Designing a minibinder for the GGA2 VHS domain, one round at a time

The target is the VHS domain of human ADP-ribosylation factor-binding protein GGA2: ATDPSMSEQDWSAIQNFCEQVNTDPNGPTHAPWLLAHKIQSPQEKEALYALTVLEMCMNHCGEKFHSEVAKFRFLNELIKVLSPKYLGSWATGKVKGRVIEILFSWTVWFPEDIKIRDAYQMLKKQGIIKQ

The starting design is a minibinder of 77 residues: VTEKEAKELISAIISFEVEAGYFFKFVQEVASNGDYFFIGAIFNEKDFEKELKEEAEEIEKTYNKLIAAIKKVLKEQ

A model of the two together, with the target as the first chain:
């Protein structure tokens, strides 16, 4: 049986992870770096899991984590799975769809993050995101 | 090697790995593809060279912390 929604334990686990990220001096810089590697995994399950963690940490892990995600160096690694030149030739439609969905949500919920908006607009100009 | 020294060394390794790792990704993309994926998007900003300088400064800081942590471990000998 498939579970299409998060369990109450998933929320508790995310909150504990966010606290660990925020209390570890390296947490805010290290976690995005690790997540980018897992998102770029050729194993769909690993990439989808990492995208779920990224999405939830962005909403729950505080400002230091947020600022690292909103840097071009991280955003560049995130969107490589969308680009045919990089990882887009073998990334699955599910992984690509989740990345696009997450990026769009960030443009809505964090409109002051100019670099996130710039990344989303660039993808639209390249035809990777259709509008 | 004390537990504190080992923890400080591991922390310094992680810090350097992250900073150097992002820079390596940039260099690798330029060397392989002749561009950096966001280069076209951010070349319209005068701050690209400034961002590279700031990244180089962070690499130097984390390298220096790593060297200091290594020296502490070696002084036990």
């Amino acid at each position: 049986a498939t579970d299409p929604s998060m369990s109450e334990q998933d929320w508790s686990a995310i909150q504990n992870f966010c606290e660990q990220v925020n209390t570890d001096p390296n947490g805010p810089t290290h976690a995005p770096w690790l997540l980018a590697h897992k998102i770029q995994s050729p194993q769909e399950k690993e990439a989808l899991y990492a995208l779920t963690v990224l999405e939830m940490c962005m909403n729950h892990c505080g400002e230091k984590f947020h600022s690292e995600v909103a840097k071009f160096r991280f955003l560049n690694e995130l969107i490589k799975v969308l680009s045919p030149k990089y990882l887009g030739s073998w990334a699955t439609g599910k992984v690509k769809g989740r990345v696009i969905e997450i990026l769009f949500s960030w443009t809505v919920w964090f409109p002051e993050d100019i670099k996130i908006r710039d990344a989303y607009q660039m993808l639209k100009k390249q035809g990777i995101i259709k509008q | 090697v004390t537990e504190k020294e080992a923890k400080e060394l591991i922390s310094a390794i992680i810090s350097f790995e992250v900073e150097a790792g992002y820079f390596f990704k940039f260099v690798q993309e330029v060397a392989s593809n002749g561009d950096y994926f966001f280069i076209g998007a951010i070349f319209n900003e005068k701050d690209f060279e400034k961002e590279l300088k700031e990244e180089a400064e962070e690499i130097e800081k984390t390298y220096n912390k790593l060297i200091a942590a290594i020296k502490k471990v070696l002084k036990e000998q």

The structures and the effect of every change were computed, inferred from how a structure prediction model scored the interface, and none of it was measured.

1. The first round changed E29D + D35S. Glu29, on the binder's first helix, hydrogen-bonded to the target's Asn76, formed a salt bridge with Lys80 and lay against Tyr86, with the target's acidic Glu77 close by. Asp35, in the loop after that helix, paired with Lys85. Together the changes were predicted to be neutral, and the template stayed as it was. Asp29 kept the Lys80 salt bridge but lost the Asn76 bond, while Ser35 made a backbone hydrogen bond to Tyr86. The retained negative charge near Lys80 may be why little was lost.

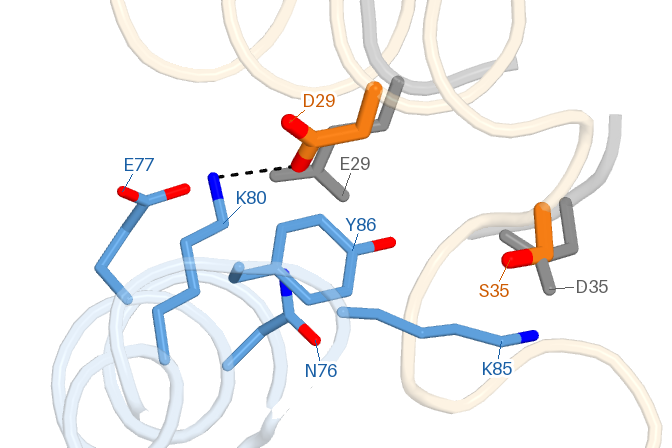
Close-up of E29D and D35S, with the old side chains gray, the new ones orange and the target's Asn76, Glu77, Lys80, Lys85 and Tyr86 blue. Only one of the repeated predictions is pictured each time, with dashes for its possible hydrogen bonds; the text counts only contacts that most of the models share.

2. Next came F37E + I42P, both in the binder's loop. Phe37 sat against the target's Asn76, Ile79, Ser83 and Tyr86, and Ile42 rested on Phe72. The calculation had no real preference between this pair and the template, which was kept. Glu37 made only slight contact with Lys85, Met122 and Gln126, and Pro42 made no lasting contact. Elsewhere, the binder's Ser15 gained hydrogen bonds to His30, while Glu29 lost its bond to Asn76. Two greasy contacts disappeared without a predicted cost, and the contacts don't clearly explain why.

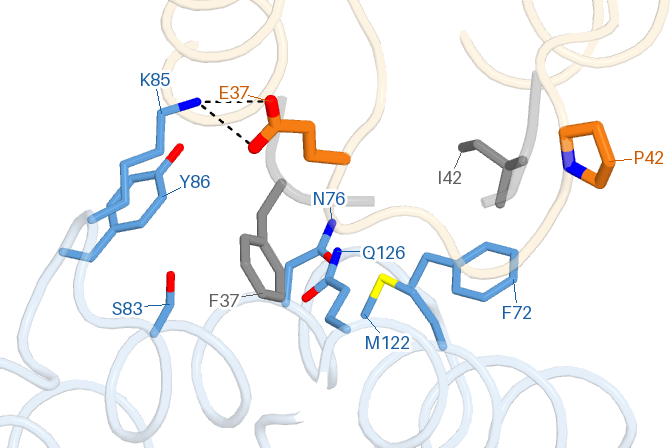
Close-up of F37E and I42P beside the target's Phe72, Asn76, Ser83, Lys85, Tyr86, Met122 and Gln126.

3. Four changes followed: I14F + Y22W + F43M + E55L. On the first helix, Ile14 touched the target's Asn26 and His30, and Tyr22 lay on Trp33 and Arg73. Phe43, in the loop, had no steady contact. Glu55, on the second helix, formed a salt bridge with Arg73. The set was favored by the calculation, and all four changes were carried into the template. Phe14 now reached His30, Trp33 and Leu34; Trp22 added Phe74 and Glu77 to its contacts; Met43 settled on Phe72. Leu55 gave up the salt bridge. A likely reason is the larger nonpolar and aromatic surface, though the round can't say which change mattered most.

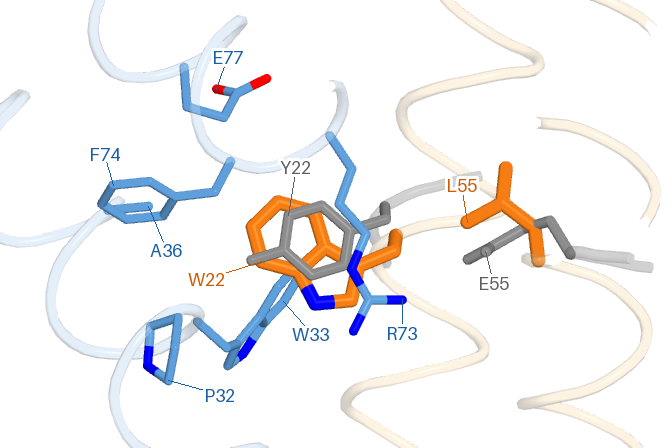
Close-up of Y22W and E55L beside the target's Pro32, Trp33, Ala36, Arg73, Phe74 and Glu77.

4. This round tried F14S + E19K + K25Y + G40A. Phe14 covered His30, Trp33 and Leu34. Glu19, on the same helix, held Arg73 in a salt bridge, and Lys25 lay on Trp33 while pairing with Glu77. Gly40, in the loop, touched nothing steadily. The combination was predicted to bind much more weakly, so the template was unchanged. Ser14 kept only a light touch on His30. Lys19 found Glu68 but now sat near the target's Lys71 and Arg73, and Tyr25 contacted Trp33, Glu77 and His37, with a hydrogen bond to His37. Placing positive charge beside a basic patch probably hurt, as may the loss of Phe14's bulk.

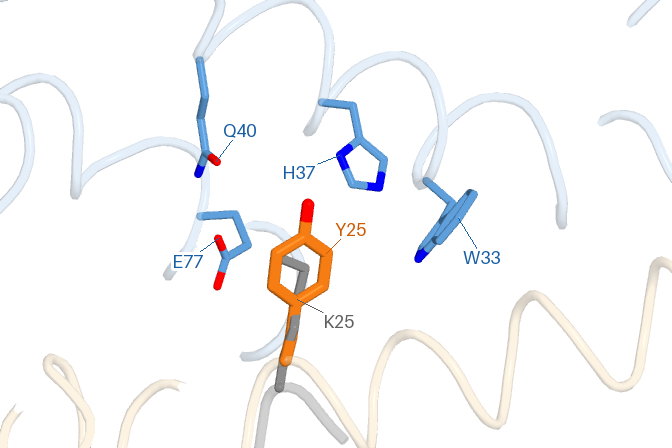
Close-up of K25Y beside the target's Trp33, His37, Gln40 and Glu77.

5. The changes here were S11R + F14S + K25E + G40N. Ser11, near the start of the first helix, hydrogen-bonded to Asn26. Phe14 and Lys25 had the contacts described in the previous round, and Gly40 again had none. The calculation disfavored the group, and the template was retained. Arg11 only brushed Asp24 and Asn26, Ser14 hydrogen-bonded to His30, and Glu25 still lay on Trp33 but now faced the target's Glu77, acid against acid. That repulsion is a plausible cause, alongside the lost aromatic ring at position 14.

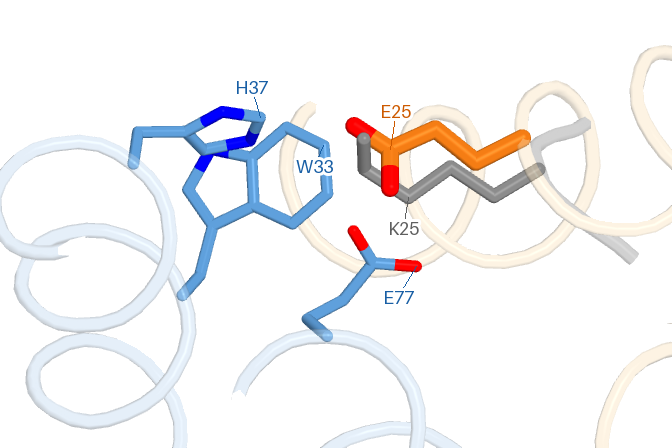
Close-up of K25E beside the target's Trp33, His37 and Glu77.

6. W22Y + E29D + F38G + I42P were tried together. Trp22 covered Trp33, Arg73, Phe74 and Glu77. Glu29 bonded to Asn76 and Lys80. In the loop, Phe38 lay on Asn76 and Ile79, and Ile42 on Met122. The net effect was predicted to be neutral, and none of the four was adopted. Tyr22 kept Trp33 and Arg73 but lost the other two contacts. Asp29 held Asn76 and Lys80 and added Tyr86, Gly38 made a backbone hydrogen bond to Ser83, and Pro42 touched nothing steadily. Gains and losses may have cancelled, but the round doesn't separate them.

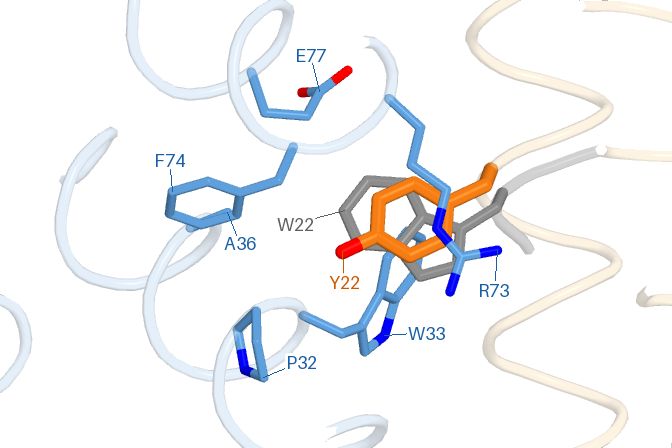
Close-up of W22Y beside the target's Pro32, Trp33, Ala36, Arg73, Phe74 and Glu77.

7. The next set was S11P + F14Q + Y36E + E58K. Ser11 bonded to Asn26, and Phe14 covered His30, Trp33 and Leu34. Tyr36, in the loop, lightly touched Phe72, Arg73 and Asn76, while Glu58, on the second helix, just reached Arg73. This version was predicted to bind more weakly and was dropped. Pro11 lost the hydrogen bond, Gln14 made only slight contact with His30, and Glu36 shifted toward Lys85 and Tyr86. Lys58 paired with Glu68 but came near Lys71 and Arg73. Swapping a large ring for a polar chain at position 14 fits the result, as does the new charge clash.

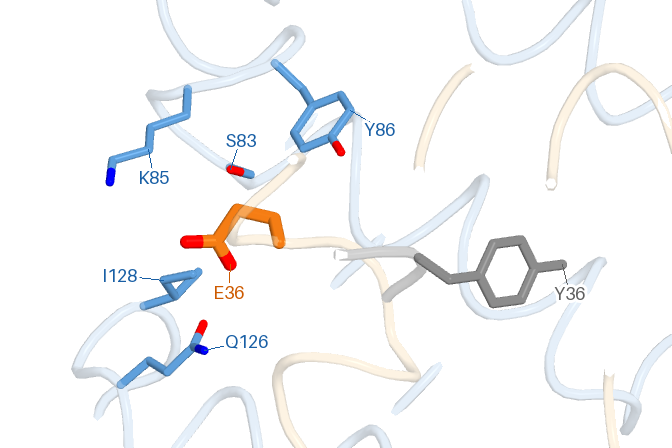
Close-up of Y36E, with the old binder laid onto the new pose, beside the target's Ser83, Lys85, Tyr86, Gln126 and Ile128.

8. Here the changes were G21Q + K25Q + I39T + E51D. Gly21, on the first helix, lightly touched Trp33, and Lys25 lay on Trp33 and paired with Glu77. Ile39, in the loop, had no steady contact, and Glu51, on the second helix, only grazed Phe72 and Arg73. Taken together they were predicted to be strongly deleterious, and the template stood. Gln21 now lay on Trp33, while Gln25 hydrogen-bonded to His37 and Glu77. Thr39 and Asp51 had no steady contact. Gln25 is neutral and so can't form a salt bridge with Glu77, which may explain part of the large drop.

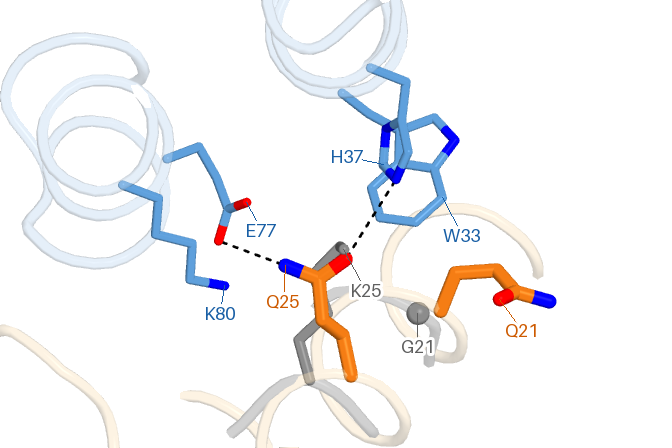
Close-up of K25Q and G21Q beside the target's Trp33, His37, Glu77 and Lys80.

9. This round paired V30A + A41Y. Val30, on the first helix, had no steady contact with the target, and Ala41, in the loop, lightly touched Met122. The calculation ranked the result level with the template, which was not replaced. Ala30 remained without contact. Tyr41 rested more fully on Met122, but the neighboring Ile42 lost its own contact there. One residue may simply have taken over surface that the other had covered.

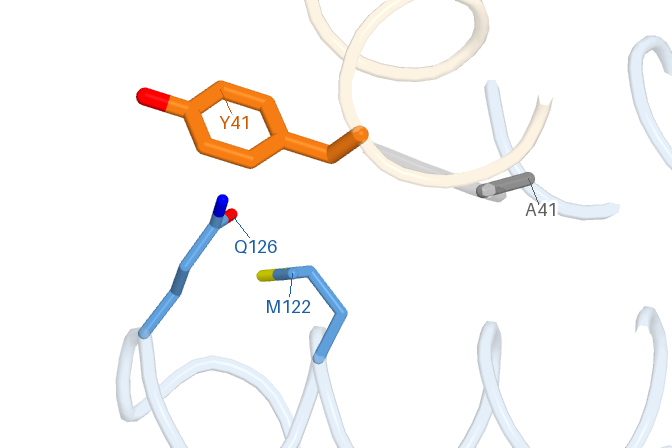
Close-up of A41Y, with the old binder laid onto the new pose, beside the target's Met122 and Gln126.

10. F38G + K65E came next. Phe38, in the loop, lay on Asn76 and Ile79, while Lys65, on the second helix, had no steady contact with the target. The pair was predicted to be beneficial, and both changes joined the template. Gly38 only grazed Asn76, Ile79 and Met122, but its neighbors Phe37 and Ile39 each gained a backbone hydrogen bond to Asn76. Glycine's small size may have let the loop sit closer. Glu65 still touched nothing, so its share is unknown.

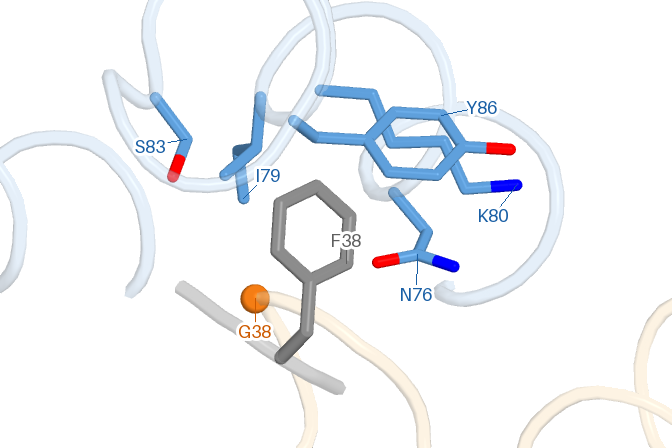
Close-up of F38G beside the target's Asn76, Ile79, Lys80, Ser83 and Tyr86.

11. V18I + A41Y were then tested. Val18, on the first helix, lay on Trp33, and Ala41 now rested on Met122. The calculation disfavored the pair, so neither was kept. Ile18 touched His30 as well as Trp33, and Tyr41 stayed on Met122. Phe37, though, let go of Lys80, Ser83 and Tyr86 and moved onto Phe72 and Asn76. The added bulk may have disturbed the loop, but the round doesn't show which change was responsible.

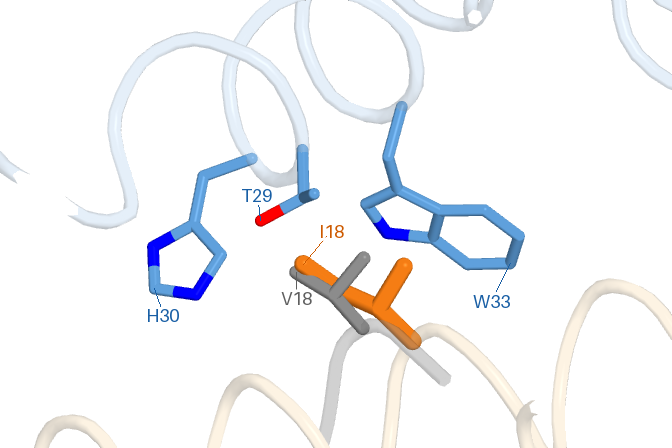
Close-up of V18I beside the target's Thr29, His30 and Trp33.

12. The following set was V18Y + E29V + G38W + E51S. Val18 lay on Trp33, and Glu29 bonded to Asn76 and paired with Lys80. Gly38 lightly touched Asn76, Ile79 and Met122, and Glu51 grazed Phe72 and Arg73. The group was predicted to bind far more weakly, leaving the template in place. The model could not place this binder reliably, so there are no new contacts to interpret. Large rings at two snug positions and the loss of Glu29's charge are reasonable suspects.

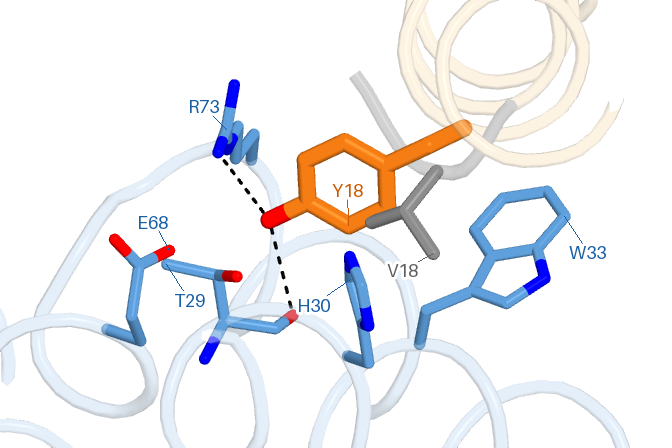
Close-up of V18Y beside the target's Thr29, His30, Trp33, Glu68 and Arg73.

13. Four first-helix residues changed in S15R + V18A + E19Q + E29L. Ser15 hydrogen-bonded to His30, Val18 lay on Trp33, Glu19 paired with Arg73, and Glu29 bonded to Asn76 and Lys80. The calculation disfavored this set heavily, and it was set aside. Arg15 moved onto Asn26, the smaller Ala18 stayed on Trp33, Gln19 only grazed Arg73, and Leu29 had no steady contact. Losing two acids that had faced basic target residues is the likeliest reason.

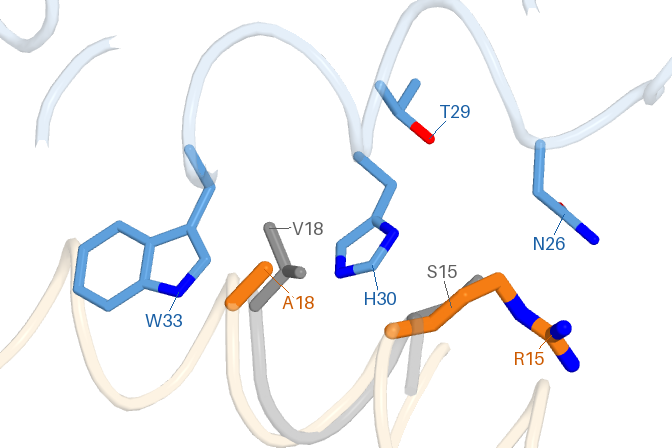
Close-up of V18A and S15R beside the target's Asn26, Thr29, His30 and Trp33.

14. The loop changes I39L + I42P followed. Ile39 nestled against Phe72, Asn76 and Ile79 and made a backbone hydrogen bond to Asn76, while Ile42 touched Asp118, Ala119 and Met122. The pair was predicted to be deleterious, and the template was unchanged. Leu39 kept only Ile79, and Pro42 had no steady contact. The loss of nonpolar contact at both positions probably contributed.

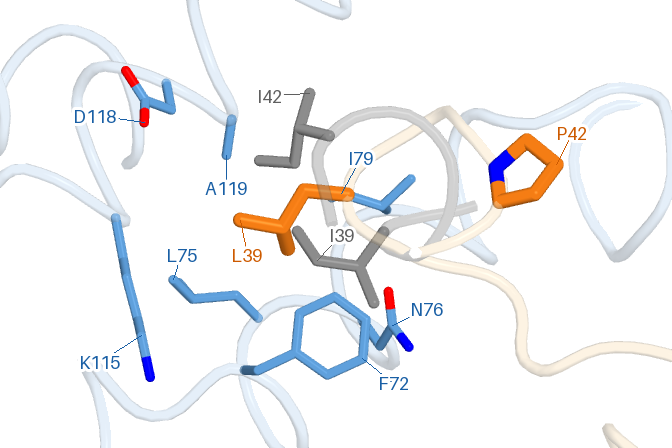
Close-up of I39L and I42P beside the target's Phe72, Leu75, Asn76, Ile79, Lys115, Asp118 and Ala119.

15. A6R + W22Y + A31E + I42D combined two changes at the interface with two away from it. Ala6 and Ala31, both on the first helix, had no steady contact. Trp22 covered Trp33, Arg73, Phe74 and Glu77, and Ile42 touched Asp118, Ala119 and Met122. This version was predicted to bind more weakly and was not adopted. Tyr22 again kept Trp33 and Arg73 only, and Asp42 touched nothing steadily. An acid is a poor match for a spot that includes the target's Asp118, and the smaller ring at position 22 may have added to the loss.

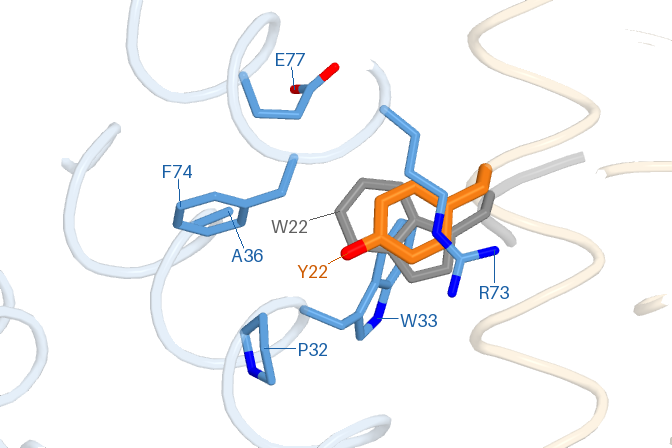
Close-up of W22Y beside the target's Pro32, Trp33, Ala36, Arg73, Phe74 and Glu77.

16. M43G + E51W was the next pair. Met43, in the loop, lay on Phe72, and Glu51, on the second helix, grazed Phe72 and Arg73. The calculation came out against the swap, and the template remained. Gly43 lost its contact while Trp51 took up a place on Phe72. Meanwhile Phe37 and Ile39 lost their backbone hydrogen bonds to Asn76. The new ring covered Phe72, but apparently not without disturbing the loop.

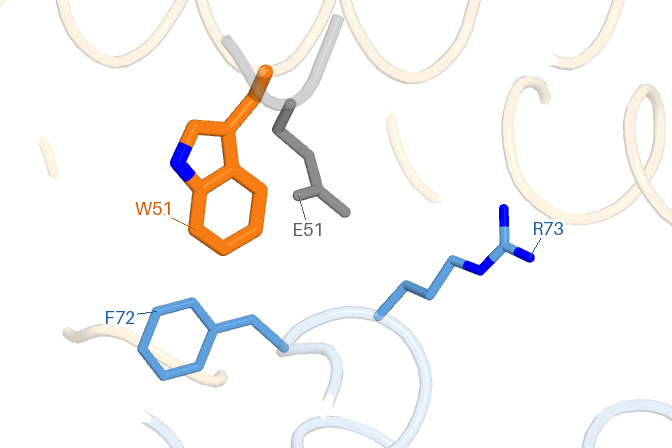
Close-up of E51W beside the target's Phe72 and Arg73.

17. This round changed E19D + W22Y + E29K + F37H. Glu19 paired with Arg73, Trp22 had its four contacts, and Glu29 bonded to Asn76 and Lys80. Phe37 lay against Lys80, Ser83, Lys85 and Tyr86, with a backbone hydrogen bond to Asn76. The combination was predicted to be severely deleterious and went no further. No dependable placement emerged, so new contacts can't be read. Putting Lys29 where the acid had faced the target's Lys80 would be expected to repel, though the other changes may also have contributed.

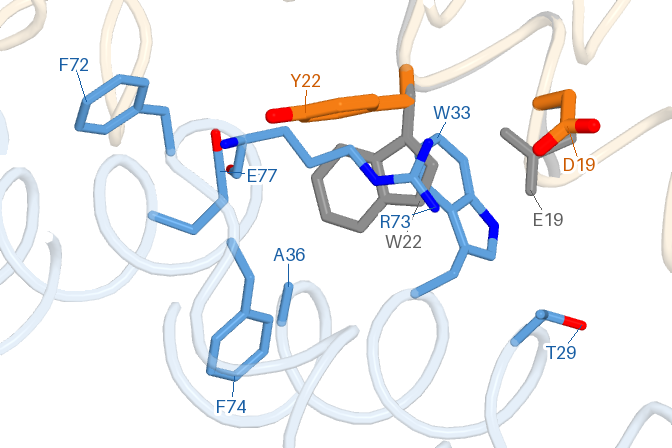
Close-up of W22Y and E19D, with the variant laid onto the earlier design's pose, beside the target's Thr29, Trp33, Ala36, Phe72, Arg73, Phe74 and Glu77.

18. F14L + I39L exchanged two nonpolar residues for leucine. Phe14 lay on His30 and Leu34, and Ile39 on Phe72, Asn76 and Ile79, with its backbone bonded to Asn76. The pair was disfavored by the calculation, and the template was kept. Leu14 held His30 but lost Leu34. Leu39 kept all three side-chain neighbors but not the backbone hydrogen bond, and Phe37 lost its own. Greasiness alone was apparently not enough, and shape may matter at both places.

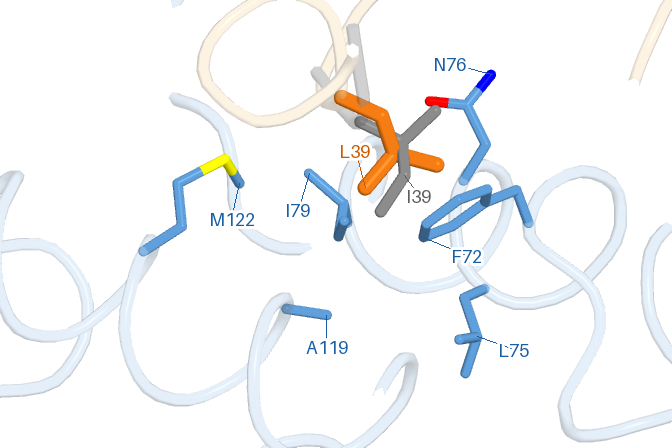
Close-up of I39L beside the target's Phe72, Leu75, Asn76, Ile79, Ala119 and Met122.

19. The last round tried W22P + Q28R + I42P + T62S. Trp22 covered Trp33, Arg73, Phe74 and Glu77, and Ile42 touched Asp118, Ala119 and Met122. Gln28, on the first helix, and Thr62, on the second, had no steady contact. These changes were predicted to weaken binding drastically, and the template stood. Again the model gave no trustworthy placement. Proline fits poorly in the middle of a helix, and here it also removed the large ring at position 22, so W22P is the prime suspect.

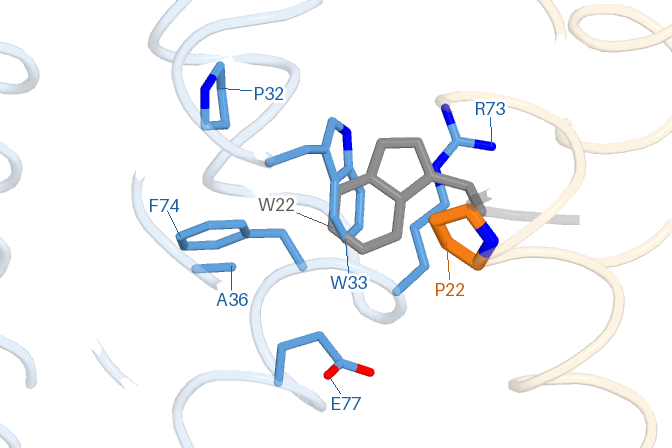
Close-up of W22P beside the target's Pro32, Trp33, Ala36, Arg73, Phe74 and Glu77.

The best design overall is therefore the template left by round 10, carrying I14F, Y22W, F38G, F43M, E55L and K65E. It is predicted to bind far more tightly than the start: VTEKEAKELISAIFSFEVEAGWFFKFVQEVASNGDYFGIGAIMNEKDFEKELKELAEEIEKTYNELIAAIKKVLKEQ

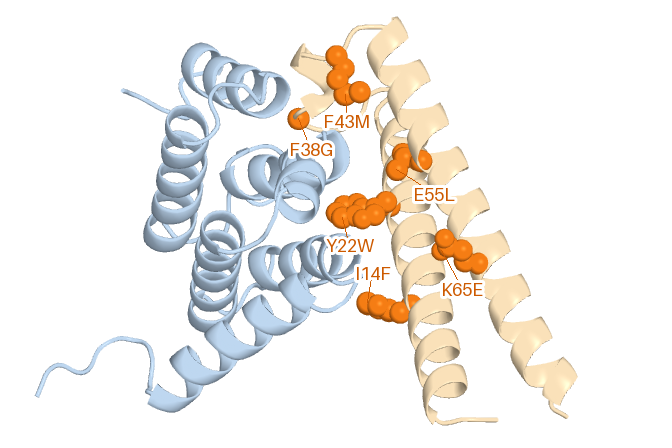
The whole final complex, with the target pale blue, the binder pale orange and the side chains that differ from the start shown as orange spheres.

What does this target want from a binder? The predictions favor a first helix that is greasy on one stretch and carefully charged on the rest. Position 22 suits a large aromatic: tryptophan spans the target's Trp33, Arg73, Phe74 and Glu77. Tyrosine there was neutral in one mixed round but part of two losing ones. Position 14 seems to want phenylalanine near His30 and Leu34, since serine, glutamine and leucine all appeared in losing sets. Valine at position 18 fits against Trp33, and no other size tried there came out ahead.

Charge should mirror the target. Acids at positions 19 and 29 face Arg73 and Lys80, and a lysine at position 25 faces Glu77. At position 29 aspartate was tolerated twice, whereas valine, leucine and lysine all fell in heavily losing rounds. No replacement for Lys25 or Glu19 did well, although each was tested only alongside other changes.

In the loop, the predictions favor a small glycine at position 38, with Phe37 and Ile39 nonpolar around Asn76, Ile79 and the nearby loop of the target, and Met43 on Phe72. Ile42 adds contact near Met122, but its worth is less certain: proline there was neutral in two early rounds and lost only in company.

The things to avoid are basic residues beside Lys71, Arg73 or Lys80, acids beside Glu77 or Asp118, proline within the first helix, and bulky additions that might push the loop off Asn76. Most of these lessons come from changes made together, so they are best treated as leads to test one at a time.